Mutants of a minibinder against the molybdopterin synthase sulfur carrier subunit

The target was the molybdopterin synthase sulfur carrier subunit from Alcaligenaceae.

Target sequence: MPRQETNVANPATITVLYFAQVAELTGQRHESCPFDAPITGSDWLAQLEARFPQLAPVTRLKLAVNQYHVPHDTLIQPGDEVAVFEPVTGG

Starting binder sequence: PPPFTMREHQDLFERLTVEFKAGGITSRTAYRRLERSIRERVADPEKRAAFIDFARSEVAYLDRLR

Modelled complex:
Amino acid sequence: MPRQETNVANPATITVLYFAQVAELTGQRHESCPFDAPITGSDWLAQLEARFPQLAPVTRLKLAVNQYHVPHDTLIQPGDEVAVFEPVTGG
Amino acid sequence: PPPFTMREHQDLFERLTVEFKAGGITSRTAYRRLERSIRERVADPEKRAAFIDFARSEVAYLDRLR
């Protein structure tokens, strides 16, 4: 049965998690996105804003990559788990 | 038992949101349950701080639903 289609590498993806109001504004709590080359968080957020203009301005949002808070200039890579959430002013 | 993931945190928040909307818990109670789960299952202090920030953002969202 030579129909094993997985001889080529699987497409790389990231897992995106949307928290709280970001989930409401995007209409989803998570997604898997094709992601074949590293880009910065800033560039990725710009792509996200194009998909969901209601998130603007995305520079206000916080990012976590693989369960760590990261600045927006952090490189996001294939295979990463990326969380997007709003900042909190109180603590 | 497997480590606590962001997906598990998100799922817990969803269940707490249902209880909150039904009037069964307050947002303060929802925060305490999220915080307890984080402190029990996330050992790395930097990861724990990130999860606490998620919980605070989530509770602020619940408070806006009122």
């Amino acid at each position: 049965m030579p129909r094993q289609e997985t001889n080529v590498a699987n497409p790389a993806t990231i897992t995106v998690l949307y928290f709280a109001q970001v989930a409401e504004l995007t209409g989803q709590r998570h997604e898997s996105c094709p992601f074949d080359a590293p880009i910065t968080g800033s560039d990725w957020l710009a792509q996200l804003e194009a998909r969901f203009p209601q998130l603007a301005p995305v520079t206000r949002l916080k990012l976590a990559v693989n369960q760590y808070h990261v600045p927006h200039d952090t490189l996001i890579q294939p295979g990463d788990e990326v969380a997007v959430f709003e900042p909190v002013t109180g603590g | 038992p497997p480590p606590f993931t962001m997906r598990e945190h998100q799922d817990l928040f969803e269940r707490l949101t249902v209880e909150f909307k039904a009037g069964g818990i307050t947002s303060r109670t929802a925060y305490r349950r999220l915080e307890r789960s984080i402190r029990e299952r996330v050992a790395d202090p930097e990861k724990r701080a990130a999860f606490i920030d998620f919980a605070r953002s989530e509770v602020a969202y619940l408070d806006r639903l009122r």

Nothing here was measured: all structures were predicted, and every binding outcome was inferred from them.

1. K47L was predicted to bind worse than the starting design, which served as the template, the best design so far. In the binder's helix 3, Lys47 had rested against target Gln67 and Tyr68. The leucine mutant could not be placed reliably on the target, so its contacts offered no explanation.

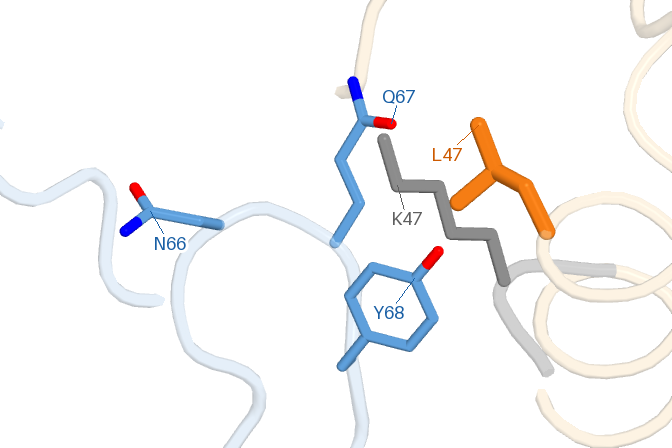
K47L beside target Asn66, Gln67 and Tyr68, with the old side chain gray, the new one orange and target residues blue. In every panel, a dashed line is a polar contact in that particular model; the text goes by what most predictions agree on, which may be fewer bonds.

2. F51S performed about the same as the template in silico and was not kept. Phe51, in helix 3, had leaned on target Gln67, whereas serine made no lasting contact. The ring apparently added little against that polar side chain.

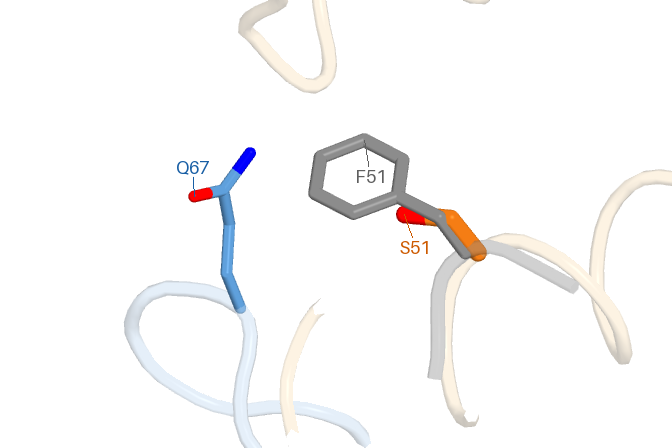
F51S with target Gln67.

3. F4L far outperformed the template in silico and replaced it. Phenylalanine and leucine alike only grazed target Gln67 from this loop near the binder's N-terminus, so the contacts did not explain the large gain.

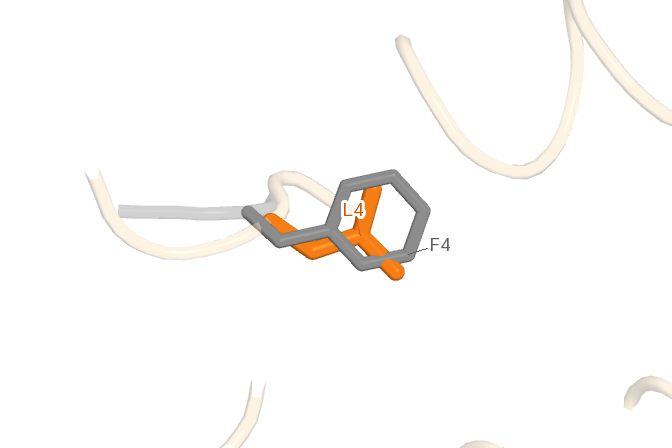
F4L, with no target residue close enough to draw.

4. A50K was predicted to bind far worse than the new template. Ala50, in helix 3, had sat against target Tyr68, and the mutant yielded no trustworthy binding arrangement. A long, charged side chain may have been hard to fit where a methyl group had sufficed.

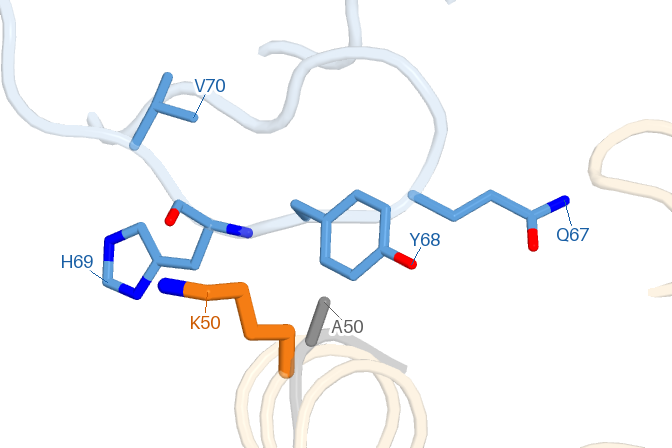
A50K laid onto the template's pose, with target Gln67, Tyr68, His69 and Val70.

5. M6D underperformed by a wide margin in silico. From helix 1, Met6 had reached target Leu17, Gln67, Glu81 and Ala83. Aspartate kept only the packing against Leu17 and brought its negative charge near that of Glu81. Lost nonpolar contact and charge repulsion probably both contributed.

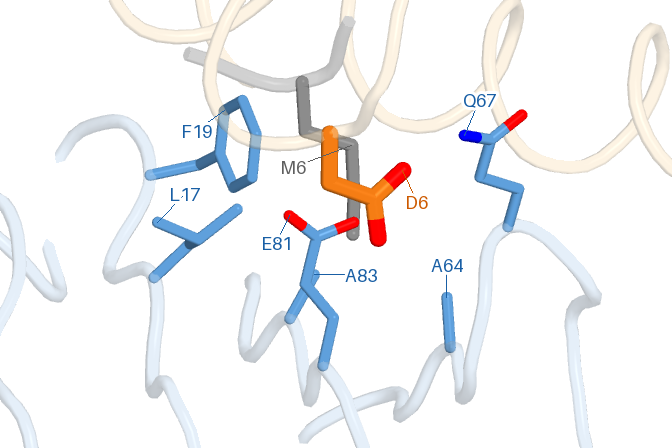
M6D among target Leu17, Phe19, Ala64, Gln67, Glu81 and Ala83.

6. K47Q left predicted binding essentially unchanged, and the template stayed. Glutamine preserved lysine's contacts with target Gln67 and Tyr68 and added a hydrogen bond to Tyr68. A positive charge therefore seemed unnecessary here.

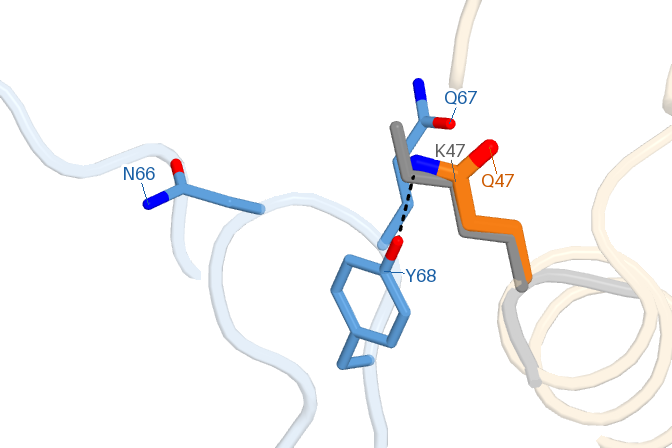
K47Q with target Asn66, Gln67 and Tyr68.

7. H9M was predicted to bind much worse. Both histidine and methionine lay against target Phe19 from helix 1, while elsewhere binder Met6 lost target Ala83 and binder Asp53 gained packing against target His69. A flat ring may have suited Phe19 better than a flexible chain, though the contacts left the size of the drop unexplained.

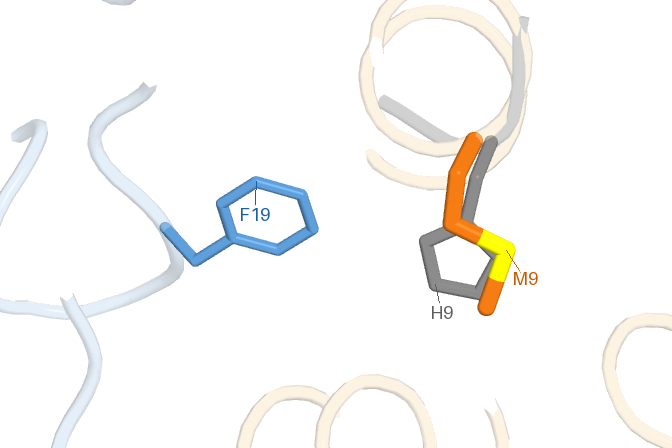
H9M beside target Phe19.

8. D53T underperformed the template in silico. Asp53, in helix 3, had hydrogen-bonded to target His69 and touched target Phe85, and threonine retained only the latter contact. Binder Met6 and Phe54 also lost target Ala83. Threonine's hydroxyl was perhaps a poor stand-in for a carboxylate next to the histidine.

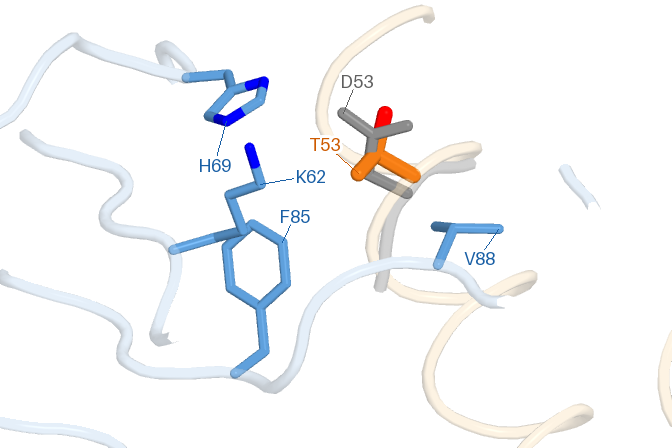
D53T with target Lys62, His69, Phe85 and Val88.

9. G24R was predicted to bind better and joined F4L in the template. Neither glycine nor arginine in this binder loop touched the target consistently. Any benefit was presumably indirect, through loop conformation or overall charge.

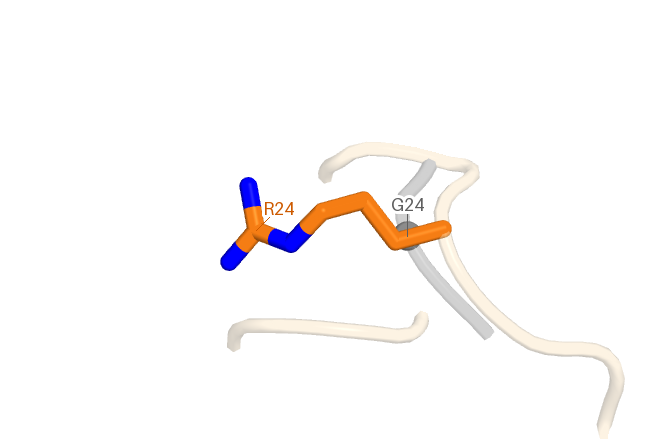
G24R, with no target residue near enough to show.

10. A50H greatly underperformed the updated template in silico. Histidine kept alanine's contact with target Tyr68 and added target His69. Although salt bridges formed elsewhere, binder Met6, His9 and Lys47 lost target Ala83, Phe19 and Gln67, respectively. The bulky ring may have shifted the way the binder sat.

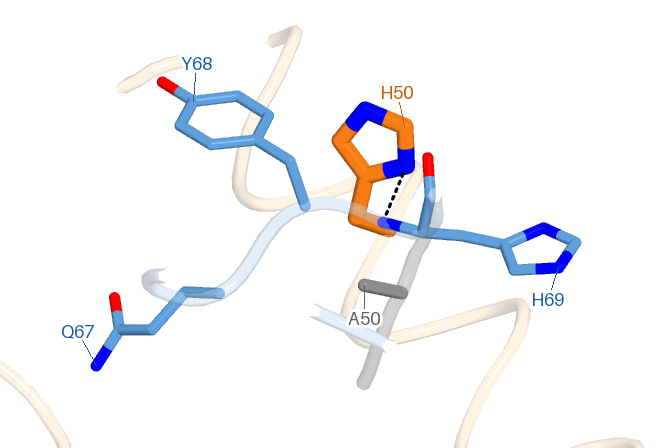
A50H against target Gln67, Tyr68 and His69.

11. With E58G, predicted binding was far worse. Glu58, in helix 3, had only brushed target Phe19 and Ala20, and glycine brushed Ala20 alone. Binder Met6 lost target Glu81 and Ala83, and binder Gln10 lost target Leu17. Glycine tends to loosen helices, which could have disturbed these more distant contacts.

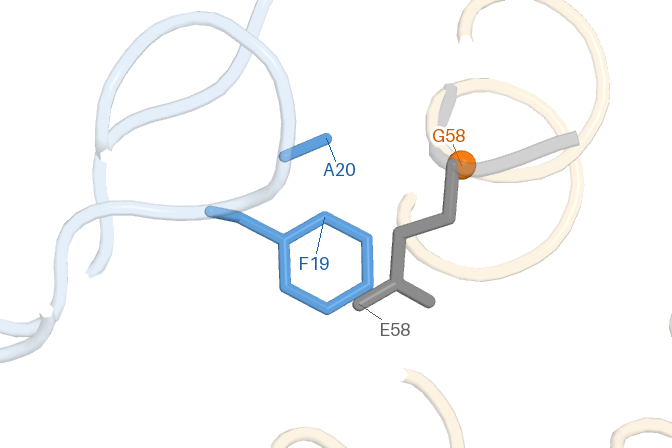
E58G near target Phe19 and Ala20.

12. R56I roughly matched the template in silico and was not carried forward. Both side chains met target Val88 from helix 3, and a salt bridge appeared between binder Glu14 and target Arg29. The valine seemed to need only a nonpolar surface, which arginine's stem or isoleucine could supply.

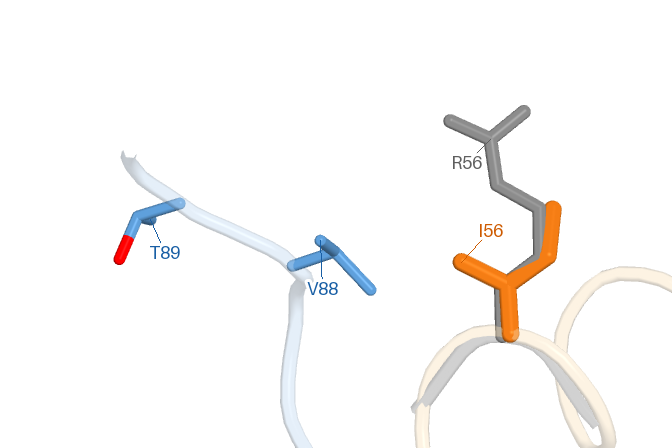
R56I with target Val88 and Thr89.

13. E58W was predicted to bind far worse. Despite its size, tryptophan merely skimmed target Ala20 and gave up glutamate's faint contact with target Phe19. Binder Phe13 replaced binder His9 against Phe19, and binder Met6 lost target Ala83. With glycine also disfavored, glutamate plausibly had a structural role that its sparse contacts did not reveal.

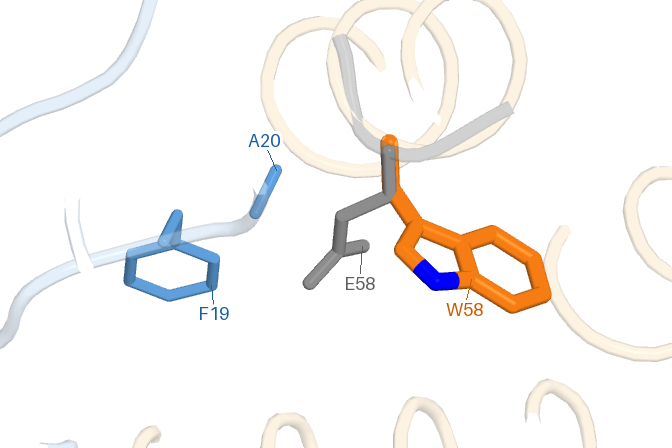
E58W near target Phe19 and Ala20.

14. K47R underperformed severely in silico. Arginine kept lysine's charge and its contacts with target Gln67 and Tyr68, and binder Glu14 gained a salt bridge to target Arg29. These contacts did not account for the loss, although the broad guanidinium group may have fitted less comfortably than the tip of lysine or glutamine.

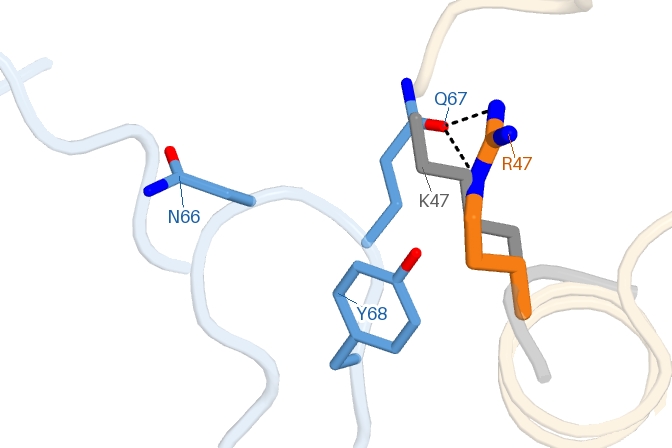
K47R beside target Asn66, Gln67 and Tyr68.

15. For D53W, the prediction was much worse binding. Tryptophan traded aspartate's hydrogen bond to target His69 and contact with target Phe85 for target Val88. Binder Phe54 also lost target Phe19 and Ala83, and binder Met6 lost Ala83. The large ring probably unsettled the neighboring packing more than threonine had.

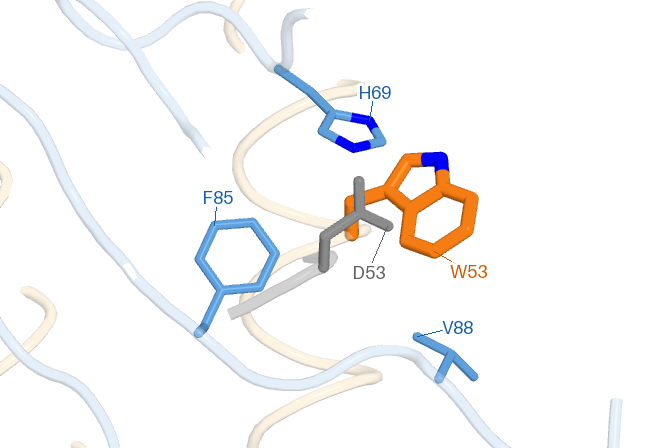
D53W with target His69, Phe85 and Val88.

16. F54I outperformed the template in silico and was carried forward. Phe54, in helix 3, had covered target Phe19, Ala64, Ala83 and Phe85, whereas isoleucine touched only the two phenylalanines. Binder Glu14 gained a salt bridge to target Arg29 and binder Ala50 reached target His69, while binder Met6, His9 and Gln10 lost some packing. A smaller hydrophobic side chain may have let the helix settle more favorably on this nonpolar patch.

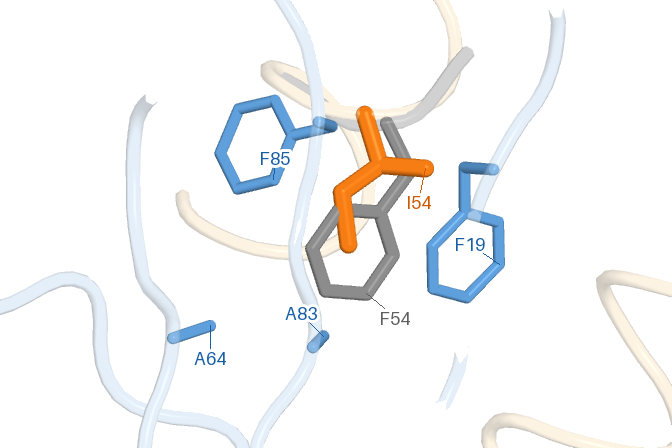
F54I among target Phe19, Ala64, Ala83 and Phe85.

17. A50V was predicted to bind about as well as the new template and was not adopted. Valine added target Ala64 and Gln67 to alanine's contacts with target Tyr68 and His69, but binder Phe13 lost target Ala20. The site apparently had room for a small branched side chain without rewarding it.

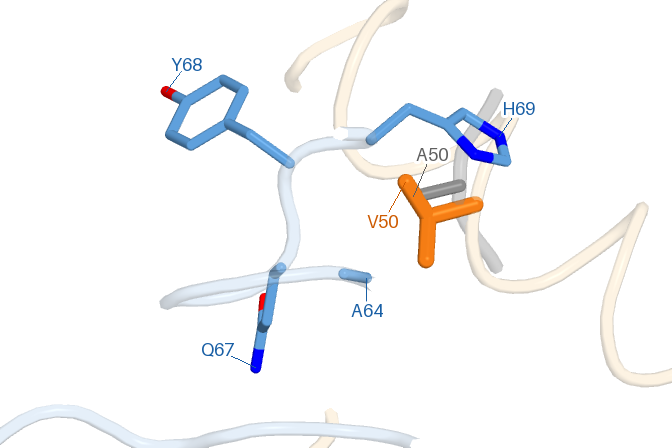
A50V with target Ala64, Gln67, Tyr68 and His69.

18. K47T fell far below the template in silico. Threonine kept lysine's contact with target Gln67 but not with target Tyr68, and the hydrogen bond from binder Asp44 to Tyr68 also vanished. The short, branched side chain probably lacked the reach to support this tyrosine.

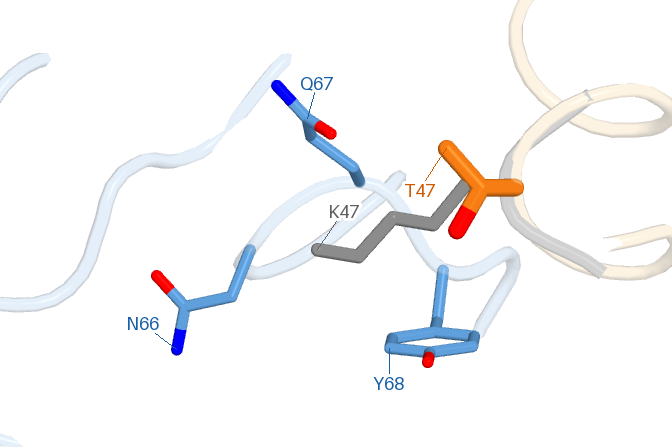
K47T beside target Asn66, Gln67 and Tyr68.

19. A50I was predicted to bind worse. Compared with alanine, isoleucine kept target His69 and gained target Ala64, Gln67 and Phe85, but lost target Tyr68. One carbon larger than valine, it seemed to exceed what the site could comfortably hold, despite touching more of the target.

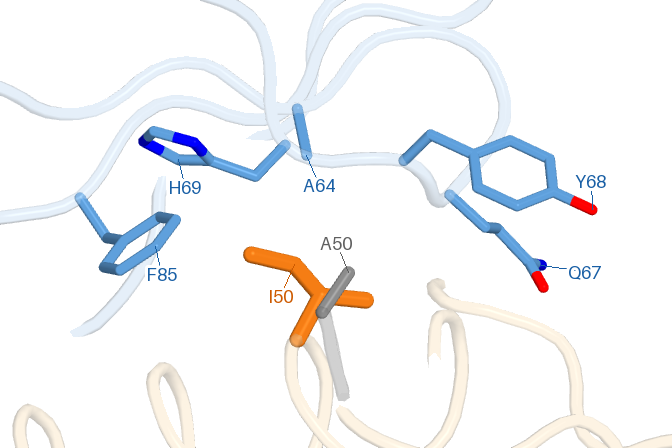
A50I among target Ala64, Gln67, Tyr68, His69 and Phe85.

The best design overall was F4L+G24R+F54I, which was predicted to bind far better than the start and had a confidently modelled interface.

Final binder sequence: PPPLTMREHQDLFERLTVEFKAGRITSRTAYRRLERSIRERVADPEKRAAFIDIARSEVAYLDRLR

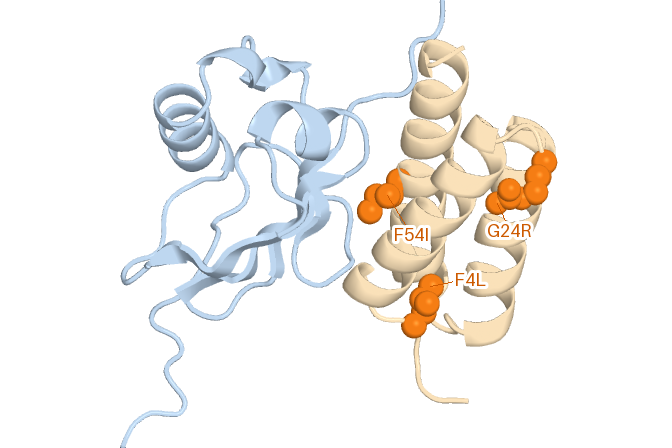
The final complex, with the target pale blue, the binder pale orange and the side chains of F4L+G24R+F54I as orange spheres.

The predictions favored a binder that covered the target's nonpolar strand residues Leu17, Phe19 and Phe85 with two helices. On the binder, that meant a long hydrophobic methionine at position 6 and isoleucine in preference to phenylalanine at 54. Facing the target loop from Gln67 to His69, they favored a slender, polar-tipped lysine or glutamine at binder position 47 and a small alanine or valine at 50. Binder His9, Asp53 and Glu58 were preferred to every replacement tried, although the final model lacked the His9 contact and the Asp53 hydrogen bond. Binder Leu4 and Arg24 helped for reasons the contacts did not show, while positions 51 and 56 each tolerated the one mutation tested.

Polar contacts, untested by mutation, completed the modelled interface. Binder Gln10 hydrogen-bonded to the target backbone at Tyr18 and Arg29, and binder Asp44 and Tyr61 to target Tyr68 and Glu24, respectively. Binder Asp11 and Glu14 paired with target Arg29, and binder Arg64 with target Glu86.

On the binder, the predictions disfavored aspartate at 6 beside target Glu81, side chains larger than valine at 50, leucine, threonine or arginine at 47, tryptophan at 53 or 58, and glycine at 58. Side chains that fitted their site appeared to matter more than additional contacts.